# Side-chain chemistry in a minibinder against an LptE family protein

A protein surface that mixes charged and nonpolar groups poses a double problem: a binder must cover the nonpolar patches while accommodating the charges beside them. The site considered here, on an LptE family protein from a Phycisphaerae bacterium, sets arginines and acidic residues among leucine, isoleucine and phenylalanine. All structures and binding effects described below were predicted by computation, not measured in the laboratory.

Target sequence: MTTLRNLTQLAAFALAAAAWSGCTGGQLGGYTQKSQYRTGIKTVAVPIWTRGKDVYRRGVELRLTEALQKRIELDTPYKVASKSTAHTEIVGRIDLIEQQVLSFDTDTGLPREREIIMMVSFTWSDLRTGEPIVDWTTLRVAGTYRPHEPLNQDFFQGSEVVVNRIAKRIVERMEQDW

Starting binder sequence: NSFLNMKITKEEYEEAKKERKEYRKIFKRLLKNPDKYGVSKEEVEEHQKEFYQEISLLMSKYQ

Here is the predicted structure of the unmutated complex.
């Protein structure tokens, strides 16, 4: 009587216990209860970003810094604060800005559409512990603009799209990945 | 070697003038309330000084 029958009853009991465990510790419970953003952090400092030595477009780092700060305030529970008071810090740099012509106007021979590619690197660190929250991460982001009729866009206008897209991508990386 | 730098075109000069105008607005915004942006006034002023030095040098290459 100490045979396969006892193993079968133990297996049935184990299956029932597994079903109960799944209900209490499942991914669904954790997913529905967690914030998209970390709850122990309230403030972030975003010092003015730097430019790499080969980045000749002055001031883009200021625009990126401001765009990131605005999007943090808009899209996250975090608040921007000075480095002296913030819980955390984002430090970043613009590594590279490139432009290229995507197409030409057949009538004028002038560029119809240009592409701007930016590579940036950043880290997000807990200033209270010294630990990185997001290790150094490189992003490559592109955007386009039309330098001639009818839009007559310049680099400042064309790069605005890329800068805002970078800021969005950074804020998305500030989410907890559960 | 700065005297070997090429002159800039009229188009490049006009673009630099527009760029300077746009960044003047940005610096004005940052300096009005630097605490809103989590930066110090001194930090913004240092970046402003560097920006104007760079763009003034570029624009001086127009003949």

The 63-residue binder met the target with two helices and their connecting loop. Each design introduced a mutation into the parent sequence, the best binder up to that point, and was compared with it.

## R29Y

The consequence of R29Y was greatly weakened predicted binding. Arg29, on the binder's first helix, had formed a salt bridge with target Glu66, despite lying near the like-charged Lys70. With tyrosine, no reliable bound arrangement emerged, possibly because a neutral ring could not replace that pairing.

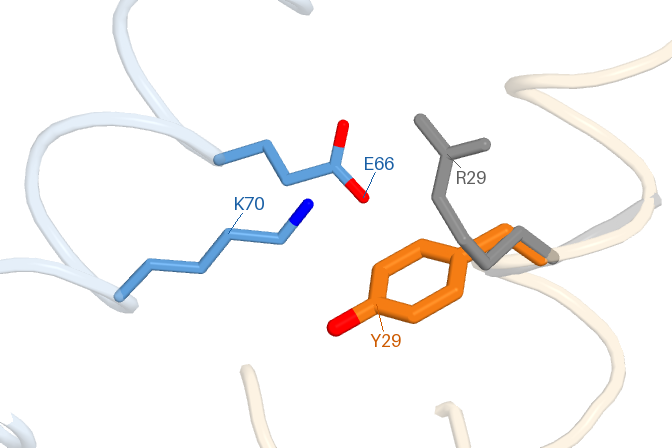
R29Y overlaid on the parent pose near Glu66 and Lys70, with the old side chain gray, the new one orange and target residues blue. The close-ups each come from a single predicted structure, whose polar contacts are dashed; some don't hold up in repeat predictions, and the text doesn't count them.

## Y37N

The predicted outcome of Y37N was no real change in binding. In the binder's loop, asparagine gave up the tyrosine's packing against target Glu66 but kept the backbone hydrogen bond to Gln69. The ring therefore seemed dispensable in this setting, although the parent sequence was retained.

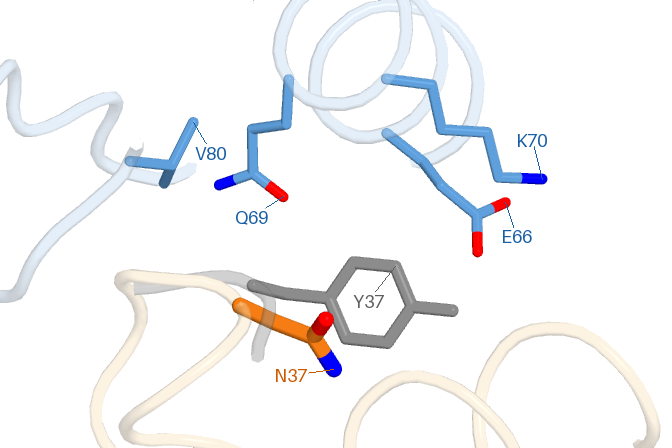
Y37N with target Glu66, Gln69, Lys70 and Val80.

## E54D

Modelled binding with E54D worsened. Glu54, on the binder's second helix, had paired with target Arg51 while resting against Arg58. The shorter aspartate still touched Arg58 but moved its salt bridge there, and binder Glu19 lost its own bridge to that arginine. Keeping the charge apparently did not compensate for the lost reach.

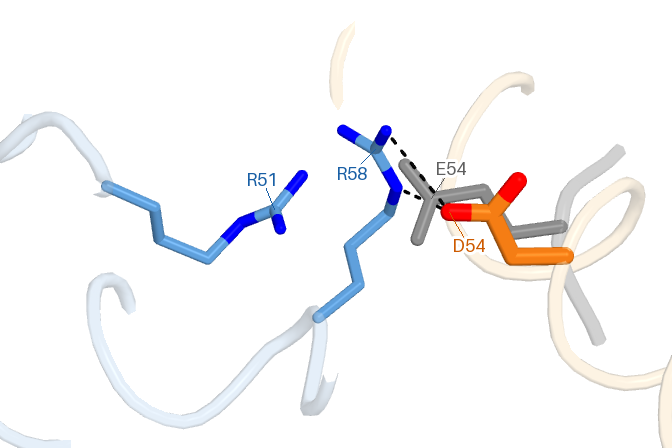
E54D with target Arg51 and Arg58.

## L58F

L58F strengthened predicted binding. The leucine on the binder's second helix had only grazed target Arg58, whereas phenylalanine packed against it. An aromatic face suits arginine's flat guanidinium group and aliphatic stem, which probably outweighed a new approach of binder Glu15 to the like-charged target Asp154. This design became the parent sequence.

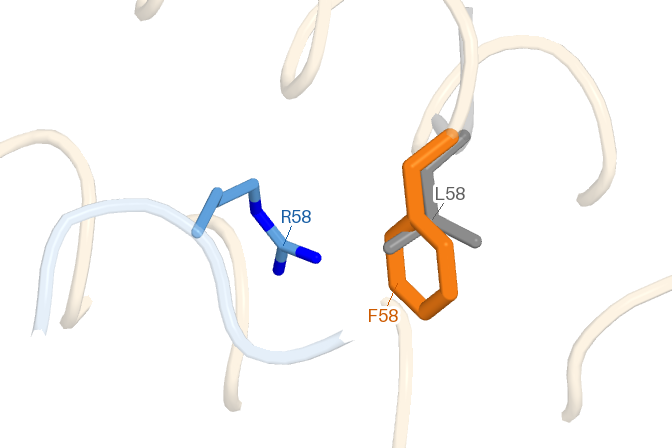
L58F with target Arg58.

## E19K

The outcome of E19K was a large predicted loss of binding. In the parent sequence, Glu19 on the first helix formed salt bridges with target Arg57 and Arg58. Lysine yielded no dependable complex, as might be expected when a positive charge replaces the partner of neighbouring arginines.

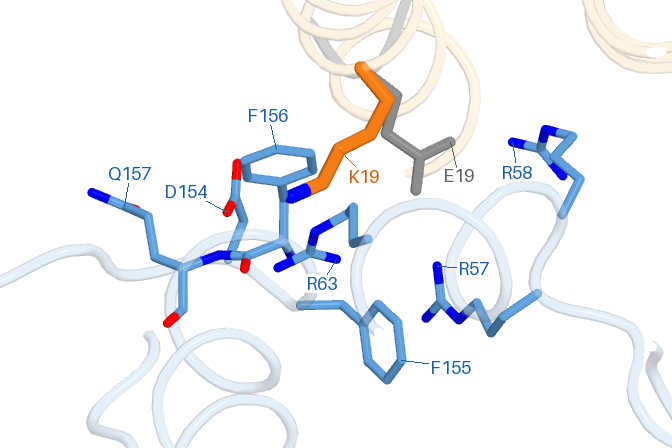
E19K overlaid on the parent pose, with target residues including Arg57, Arg58 and Phe156.

## A16L

Computed binding with A16L worsened sharply. Ala16, on the binder's first helix, had made only glancing contact with target Arg58, and the leucine variant could not be placed with confidence. Crowding was a possible cause, but the contacts did not establish it.

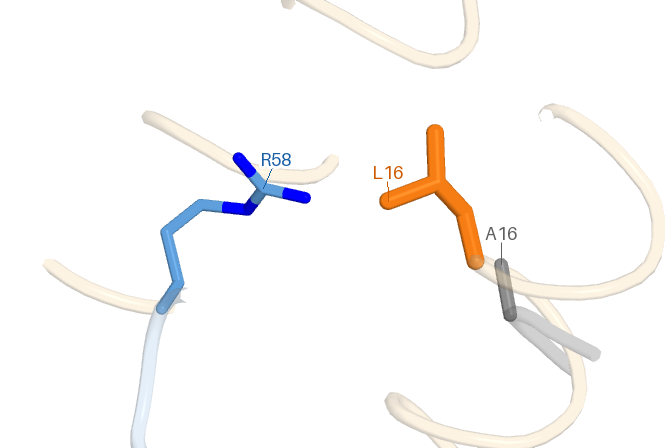
A16L with target Arg58.

## R29E

The consequence of R29E was much weaker predicted binding. The binder's salt bridge to target Glu66 gave way to a close approach of like charges. Although an acid might have suited nearby Lys70, both substitutions at this position suggested that pairing with Glu66 mattered more.

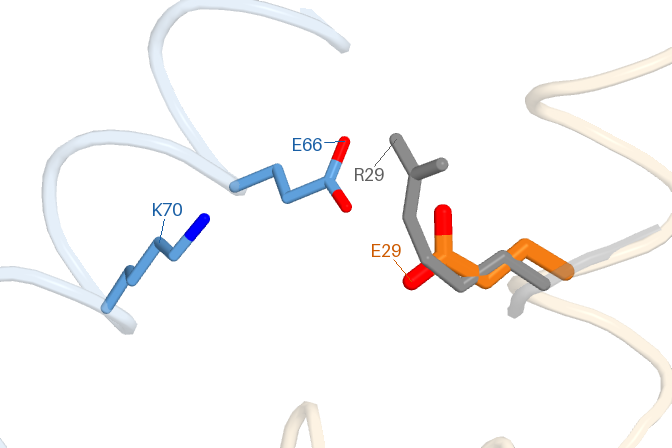
R29E with target Glu66 and Lys70.

## E19D

The outcome of E19D was a severe loss of modelled binding, with no trustworthy bound arrangement. Aspartate preserved the binder's negative charge but was a methylene shorter. Taken with E19K, this suggested that bridging target Arg57 and Arg58 required both the charge and the length of glutamate.

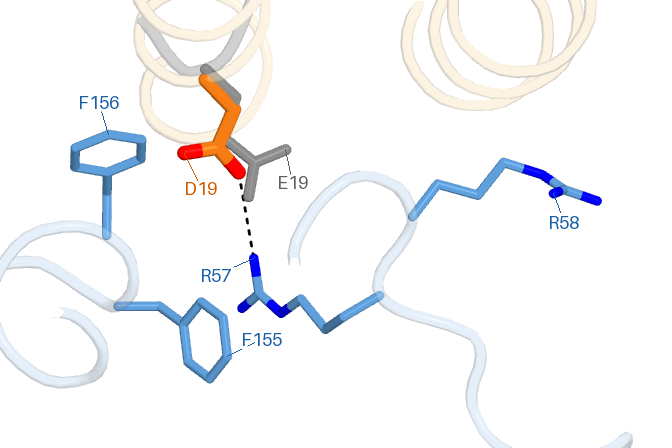
E19D with target Arg57, Arg58, Phe155 and Phe156.

## E54S

Predicted binding with E54S worsened greatly. Serine made a hydrogen bond to target Arg58 but lost the glutamate's packing there and its salt bridge to Arg51. Binder Glu50 took up Arg51 without rescuing the design, which pointed to the value of a long side chain at position 54.

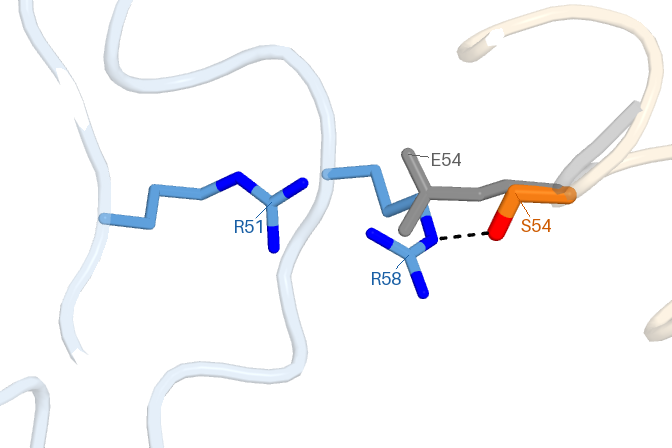
E54S with target Arg51 and Arg58.

## L30R

L30R greatly weakened predicted binding. Leu30, on the binder's first helix, had lightly touched target Leu62 and Glu66. Arginine could in principle have paired with the glutamate, yet no convincing complex resulted. Its charge may have been poorly accommodated beside the nonpolar Leu62.

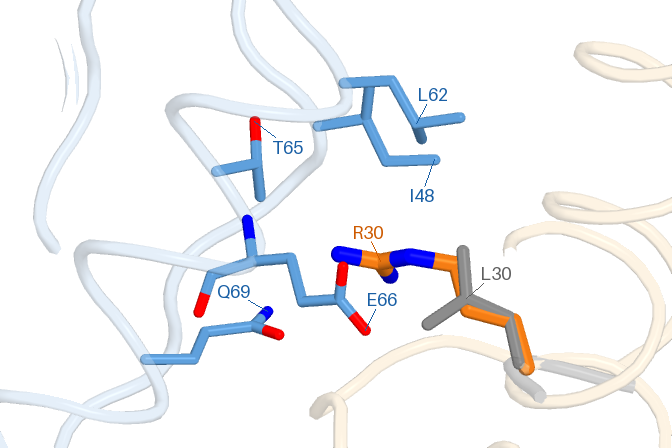
L30R overlaid on the parent pose, with target residues including Leu62 and Glu66.

## I55K

The outcome of I55K was a large computed loss of binding. Ile55, on the binder's second helix, had packed against target Arg58, whereas lysine held no persistent contact. Binder Glu19 also lost its bridge to Arg58, and Phe51 left target Gly59. Exchanging a nonpolar support for a like charge probably unsettled the packing around the arginine, despite some new contacts elsewhere.

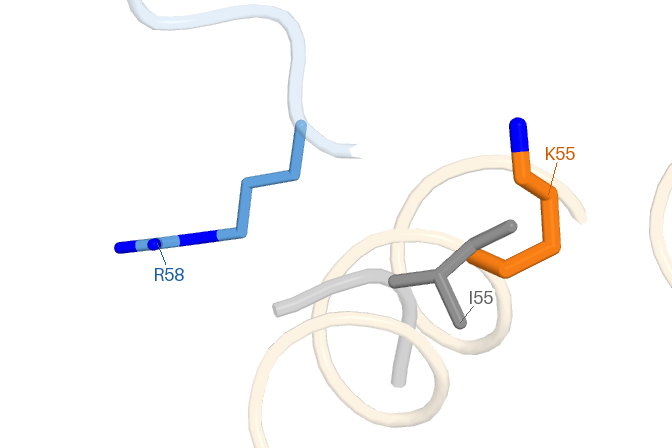
I55K with target Arg58.

## L30N

Modelled binding with L30N worsened. Asparagine gained a hydrogen bond to target Glu66, and binder His47 gained one to Glu61, but the leucine's light contact with target Leu62 disappeared. As with arginine, a polar group seemed a poor exchange for a nonpolar one here.

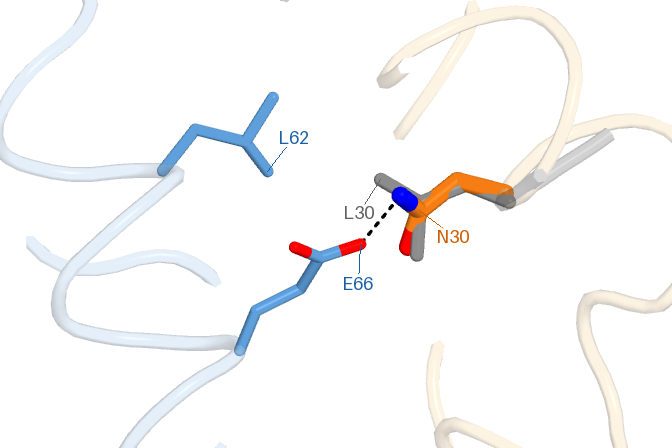
L30N with target Leu62 and Glu66.

## F27Y

The consequence of F27Y was stronger predicted binding. The ring, on the binder's first helix, still packed against target Leu62, while binder His47 gained a hydrogen bond to Glu61. The added hydroxyl had no evident target partner, and the His47 bond had also appeared with L30N, so the contacts did not fully explain the gain. F27Y joined L58F in the parent sequence.

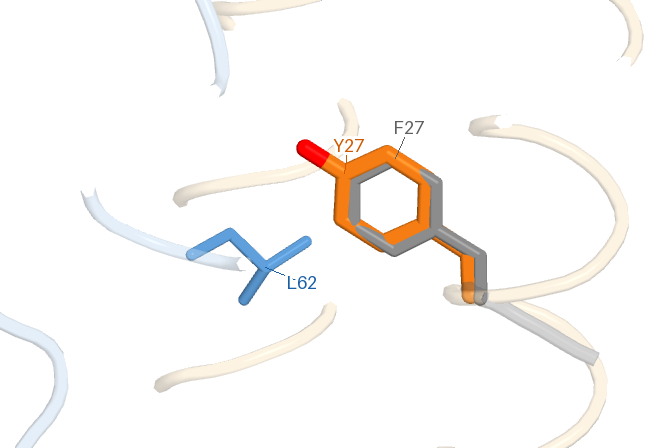
F27Y with target Leu62.

## L30F

The outcome of L30F was a predicted gain in binding. Binder Leu30 by now packed against target Leu62, and phenylalanine extended that contact to Glu66. Binder Tyr23 and Tyr37 gained hydrogen bonds to target Arg63 and Glu66, respectively, although binder Glu43 lost its bond to the Ile48 backbone. The larger nonpolar surface probably filled this region better, and the mutation was carried forward.

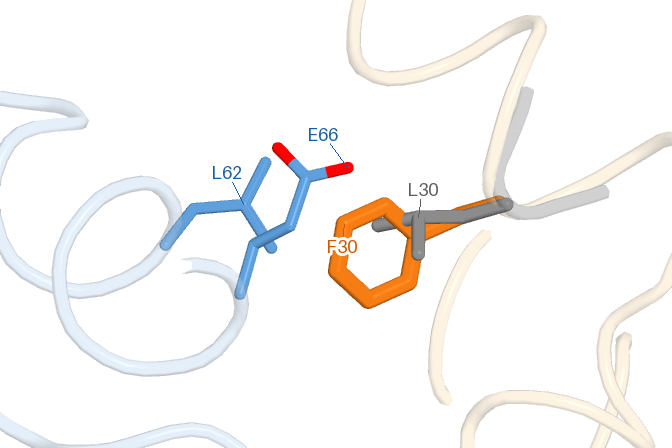
L30F with target Leu62 and Glu66.

## E54K

Predicted binding with E54K held. The binder's salt bridge to target Arg51 became a meeting of like charges, but lysine packed against both Arg51 and Arg58. Since the shorter aspartate and serine had fared poorly, length appeared to matter more than charge here. With no clear gain, the parent sequence kept Glu54.

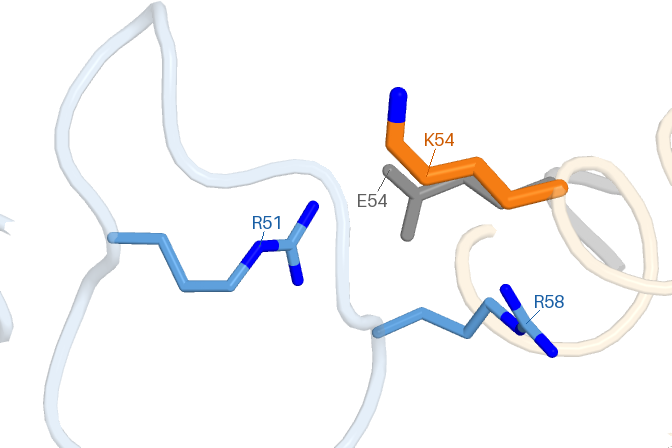
E54K with target Arg51 and Arg58.

## What the target asked of a binder

The best design combined F27Y/L30F/L58F. It was predicted to bind far better than the starting binder, with a confidently modelled interface.

Final binder sequence: NSFLNMKITKEEYEEAKKERKEYRKIYKRFLKNPDKYGVSKEEVEEHQKEFYQEISLFMSKYQ

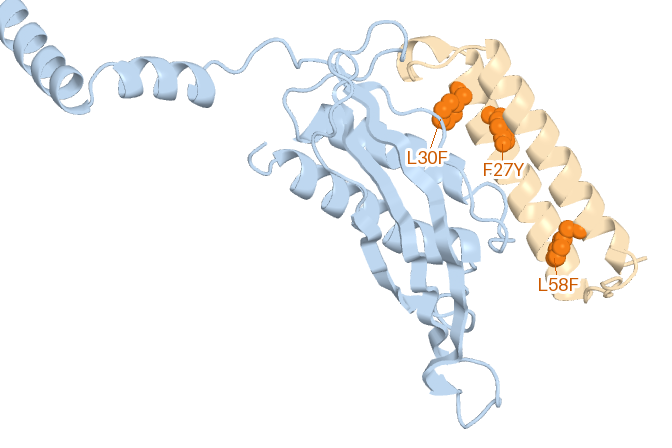
The final complex, with the target pale blue, the binder pale orange and the side chains that differ from the start as orange spheres.

The predictions favored an interface organised around two parts of the target. At Arg58, they favored nonpolar packing from binder Ile55 and Phe58, alongside the unvaried Phe51, and a glutamate at position 19 that also reached Arg57. Binder position 54 did best with a long side chain of either charge. At target Leu62 and Glu66, they favored tyrosine at binder position 27, phenylalanine at 30 and arginine at 29, while loop position 37 tolerated asparagine. Binder Tyr23 lay against target Gly59, Arg63 and Phe156, and His47 against Ile48, Glu61 and Leu62, but neither was varied.

The changes to avoid, on these predictions, were shortening binder Glu19 or Glu54, placing lysine at 19 or 55, removing the positive charge at 29, enlarging Ala16 to leucine and making position 30 polar. Every modelled gain came from placing or modifying an aromatic ring beside target Arg58 or Leu62 while leaving the binder's charged residues in place.